Interviewer: The target is a C2H2-type domain-containing protein from Thermoprotei: MPSASALASKLVPYVARIAAGIRVDRKKIEEIAGPSMARIALEVIDRVVPWIVTTRNGLLRCGLCGKGPFTKRGLYLHLIRVHQADIRYMIEDELERLIKVMHTYGAWKI

The starting design is a 64-residue minibinder: MTPEEFEMMRRIAEDEEAMREFLRDPEAFVRELRRRGLLPPMEDKTAIRLFRWLFRRRAEEAAQ

Here is the predicted structure of the unmutated complex.
């Protein structure tokens, strides 16, 4: 199983694309996370995305610093260039938390 | 931001008094952390947003 850090790094571009409203291939995300982590990875993405984008009057703004308005591609590039580390740690932190919940509530049977 | 800097922010967010101070005046909270050298290089707006996310998660965990 890849570490939460390694997985978080791989998920950053997908989180940024989804936040910007750019189409992503869900199967690719599932492939990156692997079968045991696919559901958790998708849940983490759903939890993080609302925090990194806001929409004002139909226009996209960065949720982390308030800069905007952006096009879809503009927001994506801004998130990657300015906030990659911030987003990575938000993803990693949430992954670690949800993995603990999965372990505690018996998603893993030993 | 480094892993150590984020961990420091996470540990600050675990403190109940910090949460009260943040909710009372988020801008003052972040300025005080910066004055003490406890805030990574980032804009005040970003720091406020990250702490709001961290404190929200703690509140959700407590409500379980």
């Amino acid at each position: 199983m890849p570490s939460a850090s390694a997985l978080a790094s791989k998920l950053v571009p997908y989180v940024a694309r989804i936040a910007a409203g750019i189409r992503v291939d869900r199967k690719k995300i599932e492939e990156i996370a692997g079968p045991s982590m696919a559901r958790i990875a998708l849940e983490v993405i759903d939890r993080v995305v609302p925090w990194i984008v806001t929409t004002r009057n139909g226009l996209l703004r960065c949720g982390l610093c308030g800069k905007g308005p952006f096009t879809k591609r503009g927001l994506y590039l801004h998130l990657i260039r300015v906030h990659q580390a911030d987003i990575r740690y938000m993803i990693e932190d949430e992954l670690e938390r949800l993995i603990k919940v999965m372990h505690t509530y018996g998603a893993w049977k030993i | 931001m480094t892993p150590e800097e984020f961990e420091m922010m996470r540990r600050i967010a675990e403190d109940e008094e910090a949460m009260r101070e943040f909710l009372r005046d988020p801008e003052a909270f972040v300025r005080e952390l910066r004055r003490r050298g406890l805030l990574p290089p980032m804009e005040d707006k970003t720091a406020i947003r990250l702490f709001r996310w961290l404190f929200r998660r703690r509140a959700e965990e407590a409500a379980q």

Where do they meet?

Designer: The binder's first helix lies against target Y89, D93 and E96. Its fourth runs from the target's G63–K67 loop across W51 and M90 to E94 and R97. Every structure and binding effect here is computed, not measured.

Interviewer: What do P3->E, L50->Y and W53->F do to the binder?

Designer: This mutant is predicted to bind worse. Originally, P3 touches target Y89, L50 touches target M90, and W53 rests against target W51, M90 and E94. The mutant has no reliable placement, and no single edit can be blamed.

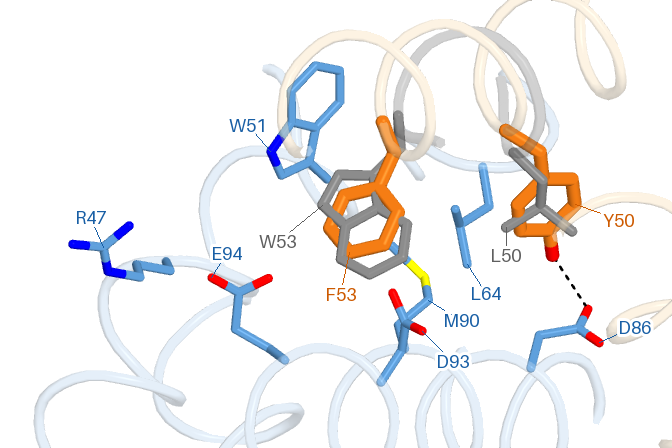
W53->F and L50->Y near target W51 and M90, with old side chains gray, new ones orange and target residues blue. These views use one predicted model apiece and draw its polar contacts as dashes; the text goes by what most predictions agree on, which may be fewer bonds.

Interviewer: And F6->I, K45->E and W53->Y?

Designer: The modelled interaction gets much weaker. Besides replacing W53, this removes the F6 ring from target Y89 and D93 and reverses a charge beside the target's loop. The new contacts are too uncertain to read.

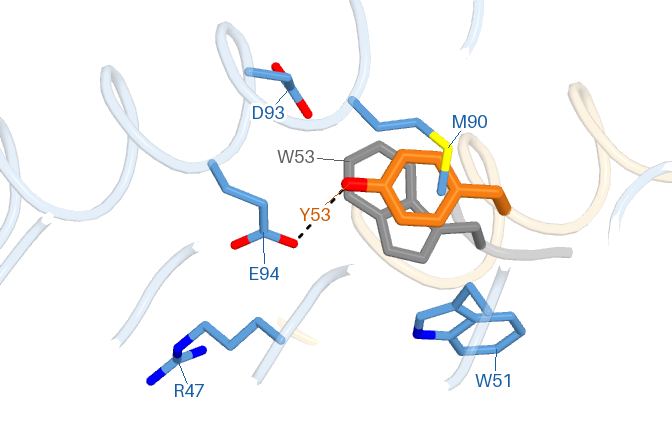
W53->Y near target W51, M90 and E94.

Interviewer: What about R49->D, R52->K and E61->L?

Designer: They are predicted to diminish binding sharply, leaving no dependable pose. R49 normally hydrogen-bonds to the backbone of target W51 and G63, while R52 and E61 touch target W51 and R97 respectively. Aspartate cannot donate such bonds, which may contribute.

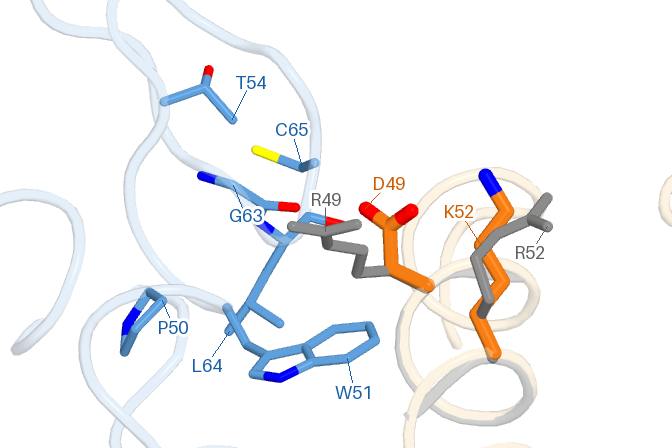
R49->D and R52->K overlaid on the earlier pose, near target W51 and G63.

Interviewer: F6->R, E43->Q and R49->M?

Designer: The mutant is predicted to bind far worse, and its position is unresolved. It gives up an aromatic ring, the charge pairing with target K67, and position 49's side-chain hydrogen-bond donors. Any could matter.

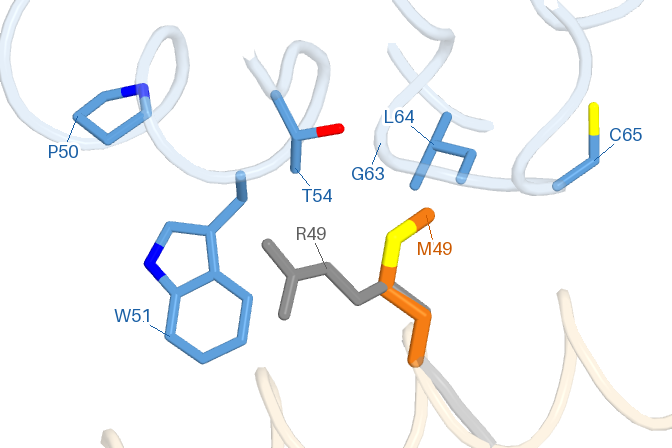
R49->M overlaid on the earlier pose, near target W51, G63 and L64.

Interviewer: What does W53->Y do alone?

Designer: It is predicted to diminish binding greatly. Tyrosine's smaller ring may cover target W51 and M90 less well, though there is no trustworthy pose to confirm that.

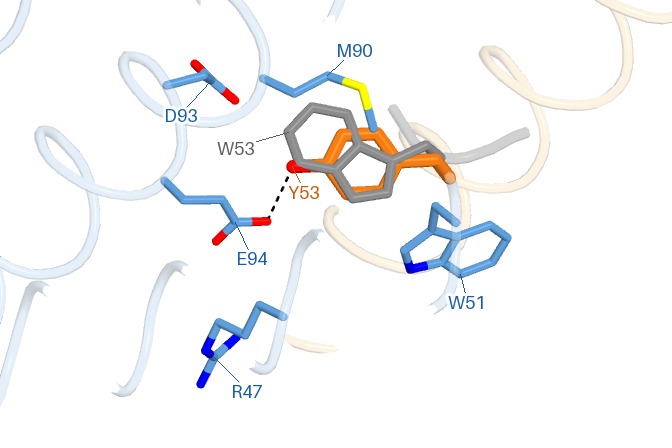
W53->Y beside target W51 and M90.

Interviewer: And R49->Q alone?

Designer: The modelled interaction gets stronger, making this the running best. Glutamine keeps the hydrogen bonds to the backbone of target W51 and G63, still touches L64, and leans on G63 instead of W51. A shorter, neutral donor may fit this loop more comfortably.

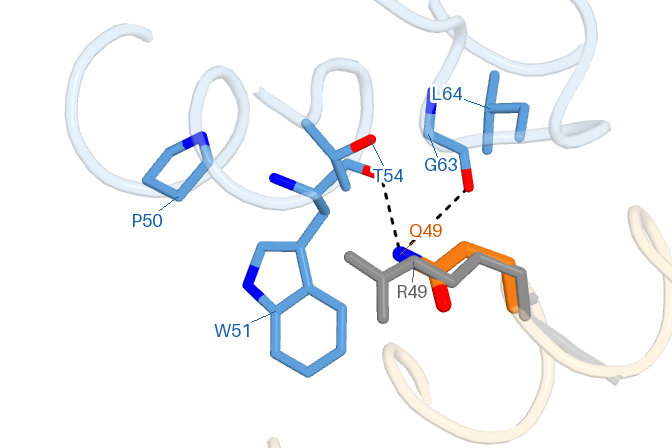
R49->Q beside target W51, G63 and L64.

Interviewer: With Q49 in place, how does W53->Y fare?

Designer: It is predicted to bind worse. Tyrosine gains a hydrogen bond to target E94 but loses tryptophan's contacts with target R47 and V48. Binder R56 also loses its salt bridge to E94.

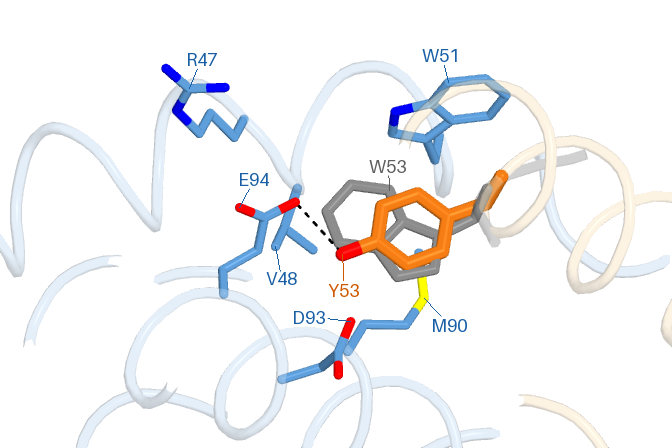
W53->Y near target R47, V48 and E94.

Interviewer: What about P3->R?

Designer: That is predicted to boost binding, and it carries forward. Proline simply rests on target Y89. Arginine keeps that contact and adds a backbone hydrogen bond there, a hydrogen bond to target S5 and a salt bridge to target E92. Its reach and charge appear to suit this acidic edge.

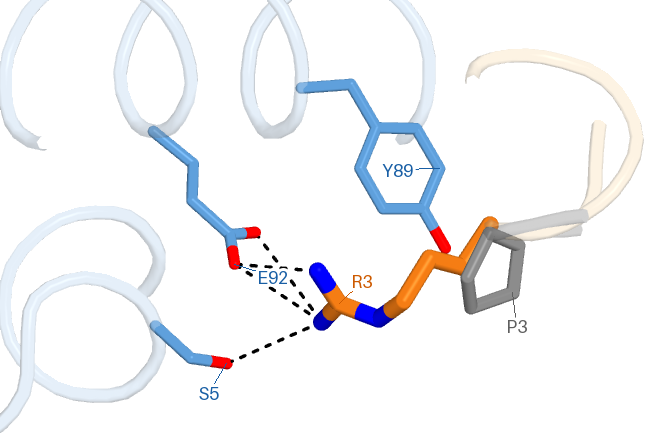
P3->R beside target S5, Y89 and E92.

Interviewer: And W53->Y on that background?

Designer: The modelled interaction gets weaker. Tyrosine again bonds to target E94 and loses target V48, so the polar contact apparently does not make up for the smaller ring.

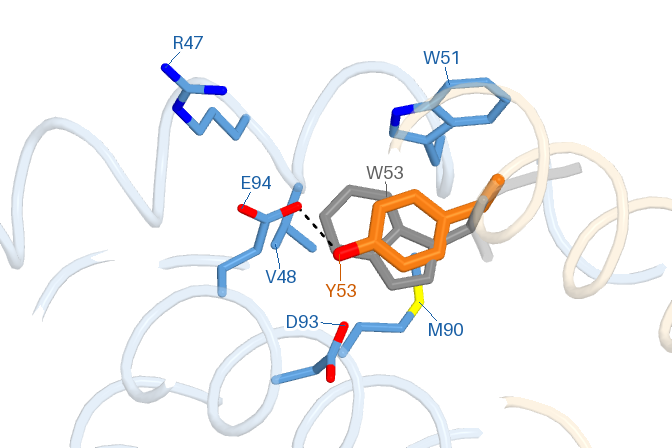
W53->Y near target V48, W51 and E94.

Interviewer: R56->H together with E61->D?

Designer: This mutant is predicted to bind better and becomes the running best. Histidine stays against target W51, shedding arginine's salt bridge to target E94 but also its likely repulsion from target R47. Aspartate turns a simple contact with target R97 into a salt bridge. Meanwhile, binder W53 trades its target V48 contact for a hydrogen bond to E94. The two edits cannot be credited separately.

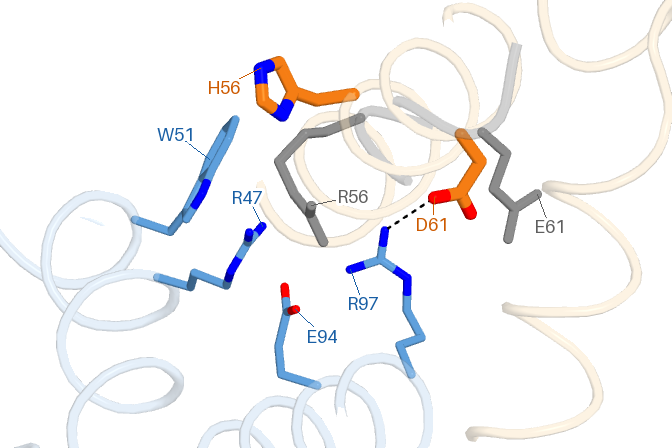
R56->H and E61->D near target R47, W51, E94 and R97.

Interviewer: How about E43->S, H56->K and A62->L?

Designer: Predicted binding is about unchanged, so the running best stands. Lysine lies against target W51 as histidine does, position 43 only grazes the target's loop either way, and position 62 makes no lasting contact.

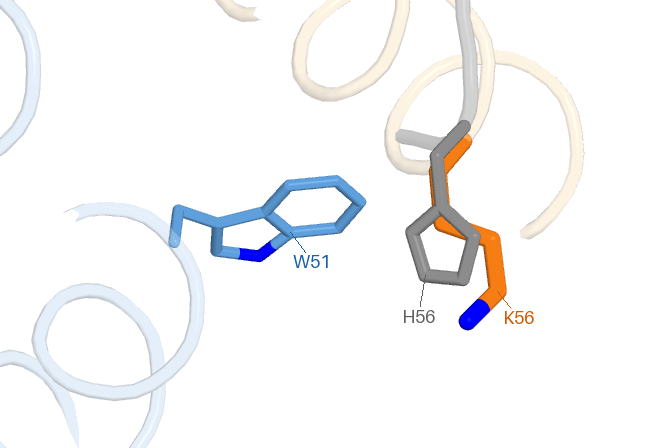
H56->K beside target W51.

Interviewer: M1->K, E43->V and W53->V?

Designer: The modelled interaction gets far weaker, with no credible placement. Small, branched valine probably cannot span target W51, M90 and E94 as tryptophan does. But M1, which touches target D86, changes too, as does E43.

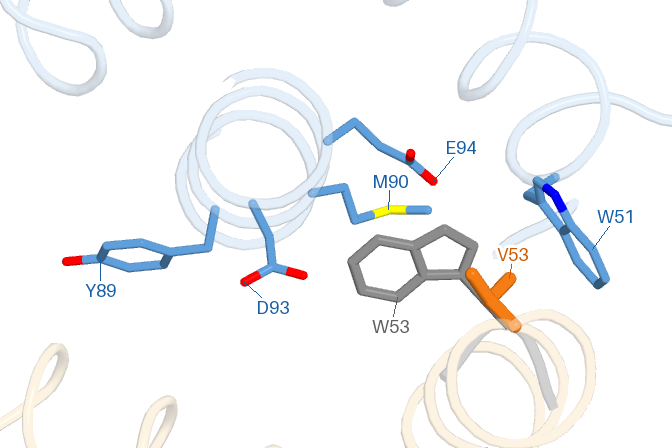
W53->V overlaid on the earlier pose, near target W51, M90 and E94.

Interviewer: What of W53->Y, now with H56 and D61 present?

Designer: It is predicted to diminish binding. Both rings touch the same target residues and bond to E94, so local contacts do not explain it. Farther away, binder R3 loses its bond to target S5 and pairs with target E96.

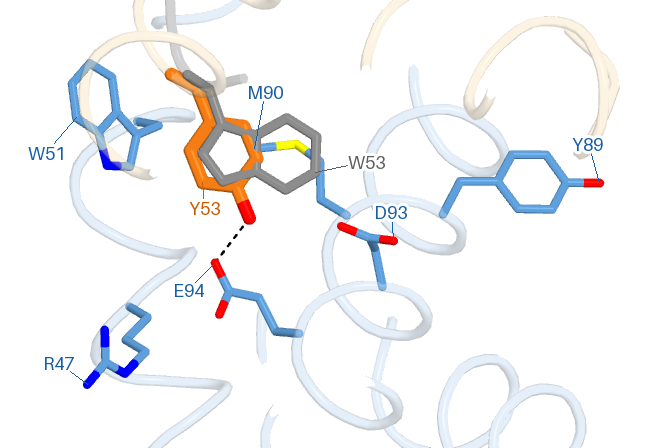
W53->Y among target W51, M90 and E94.

Interviewer: And R3->I?

Designer: The mutant is predicted to bind worse. Isoleucine preserves the packing and backbone bond with target Y89 but loses target S5 and E92, suggesting that arginine's polar tip is what helps.

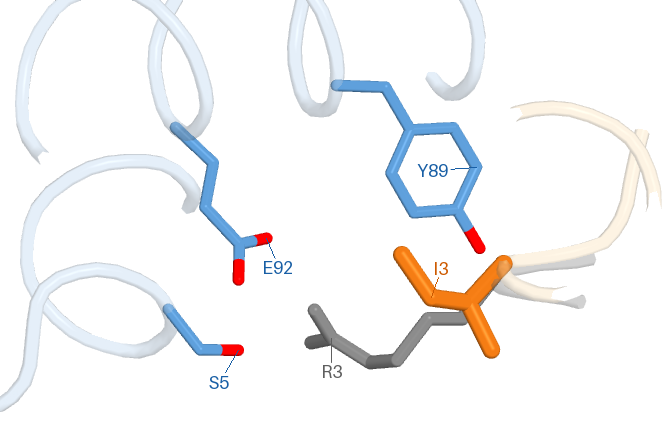
R3->I beside target S5, Y89 and E92.

Interviewer: R10->M with Q49->M?

Designer: Together they are predicted to diminish binding severely. Position 10 loses its salt bridge to target D93. M49 touches target W51 and L64 but lacks glutamine's bonds to the target backbone. Either polar loss could be responsible.

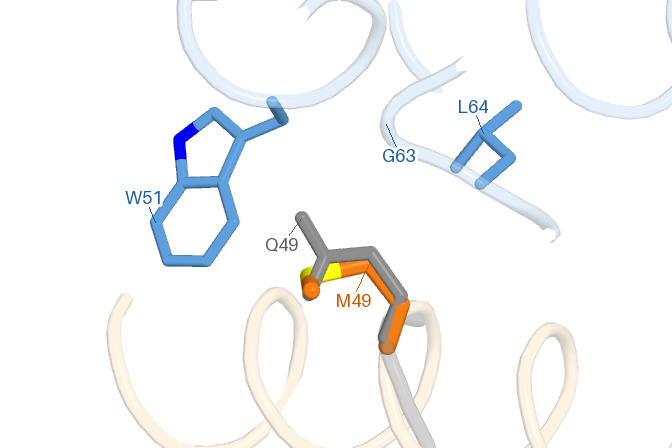
Q49->M beside target W51, G63 and L64.

Interviewer: What does E43->L do?

Designer: The modelled interaction stays much the same, and the edit is not kept. Both side chains merely brush the target's loop. Hydrogen bonds from binder R3 to target S5 and binder Q49 to target G63 disappear without evident cost.

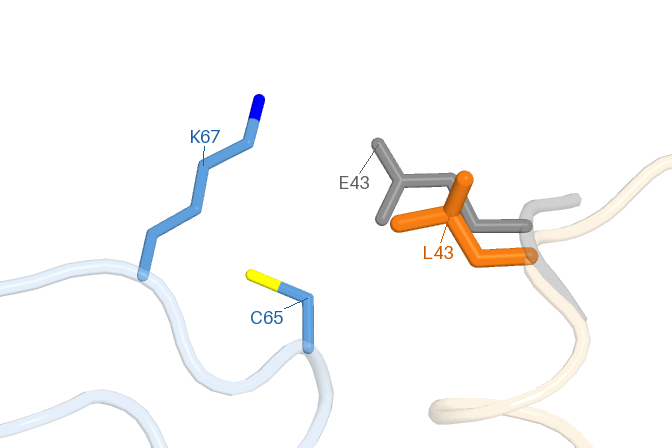
E43->L near target C65 and K67.

Interviewer: How about W53->Y, H56->K and R58->H?

Designer: This mutant is predicted to bind better, and all three edits enter the running best. Tyrosine keeps tryptophan's packing and hydrogen-bonds to target D93 as well as E94. K56 stays on target W51, and position 58 has no stable contact before or after. Binder R57 gives up its salt bridge to target D93 and bonds to the backbone of target R47, despite their like charges. Since tyrosine alone fares worse, the gain seems to depend on the accompanying edits.

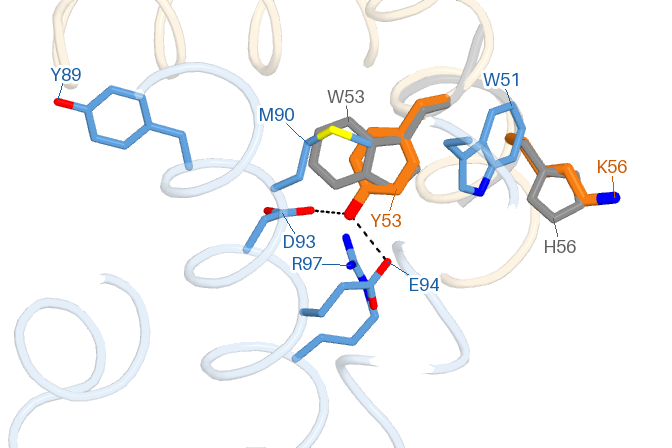
W53->Y and H56->K near target W51, D93 and E94.

Interviewer: And M1->L, E43->Q and L50->F?

Designer: The modelled interaction gets weaker. Position 1 moves from target D86 to Y89, and position 43 loses the salt bridge it makes to target K67 in the running best. F50 keeps target M90 and adds D86. Which change hurts is unclear.

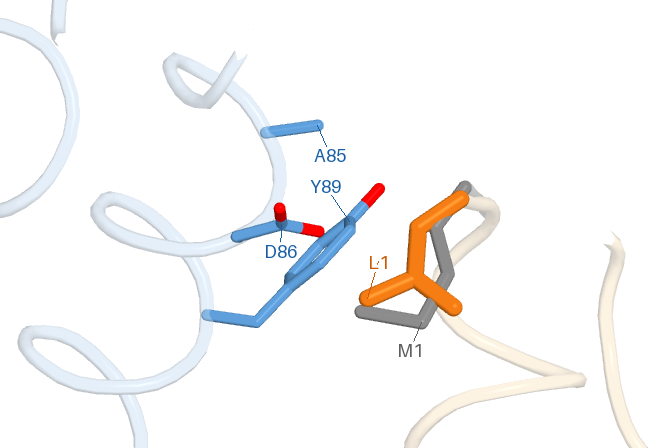
M1->L near target A85, D86 and Y89.

Interviewer: Which design comes out best overall?

Designer: The one carrying P3->R, R49->Q, W53->Y, R56->K, R58->H and E61->D. It has a confidently modelled interface and is predicted to bind far better than the start: MTREEFEMMRRIAEDEEAMREFLRDPEAFVRELRRRGLLPPMEDKTAIQLFRYLFKRHAEDAAQ

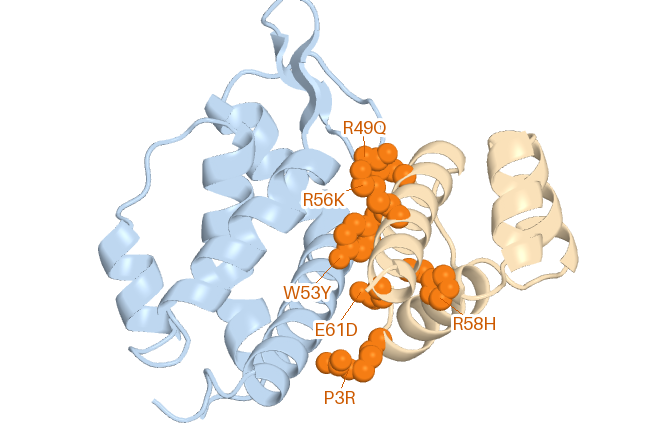
The final complex, with the target pale blue, the binder pale orange and side chains that differ from the start as orange spheres.

Interviewer: So what does this target want from a binder?

Designer: The predictions favor a large aromatic at binder position 53, against target W51, M90 and E94, with binder L50 alongside. Tryptophan beats tyrosine in every single swap; tyrosine comes out ahead only with K56 and H58. At position 49 they favor glutamine, a neutral donor to the target backbone, while binder T46 holds target L64.

Around that core, they favor complementary charges: binder R3 and R10 facing target E92, D93 and E96, and binder D61 facing target R97. Binder F6 stays against target Y89, whereas position 43 looks more tolerant.

They disfavor isoleucine in place of R3. Valine at 53, methionine or aspartate at 49, and methionine at 10 also look worth avoiding, though that evidence comes only from combined edits.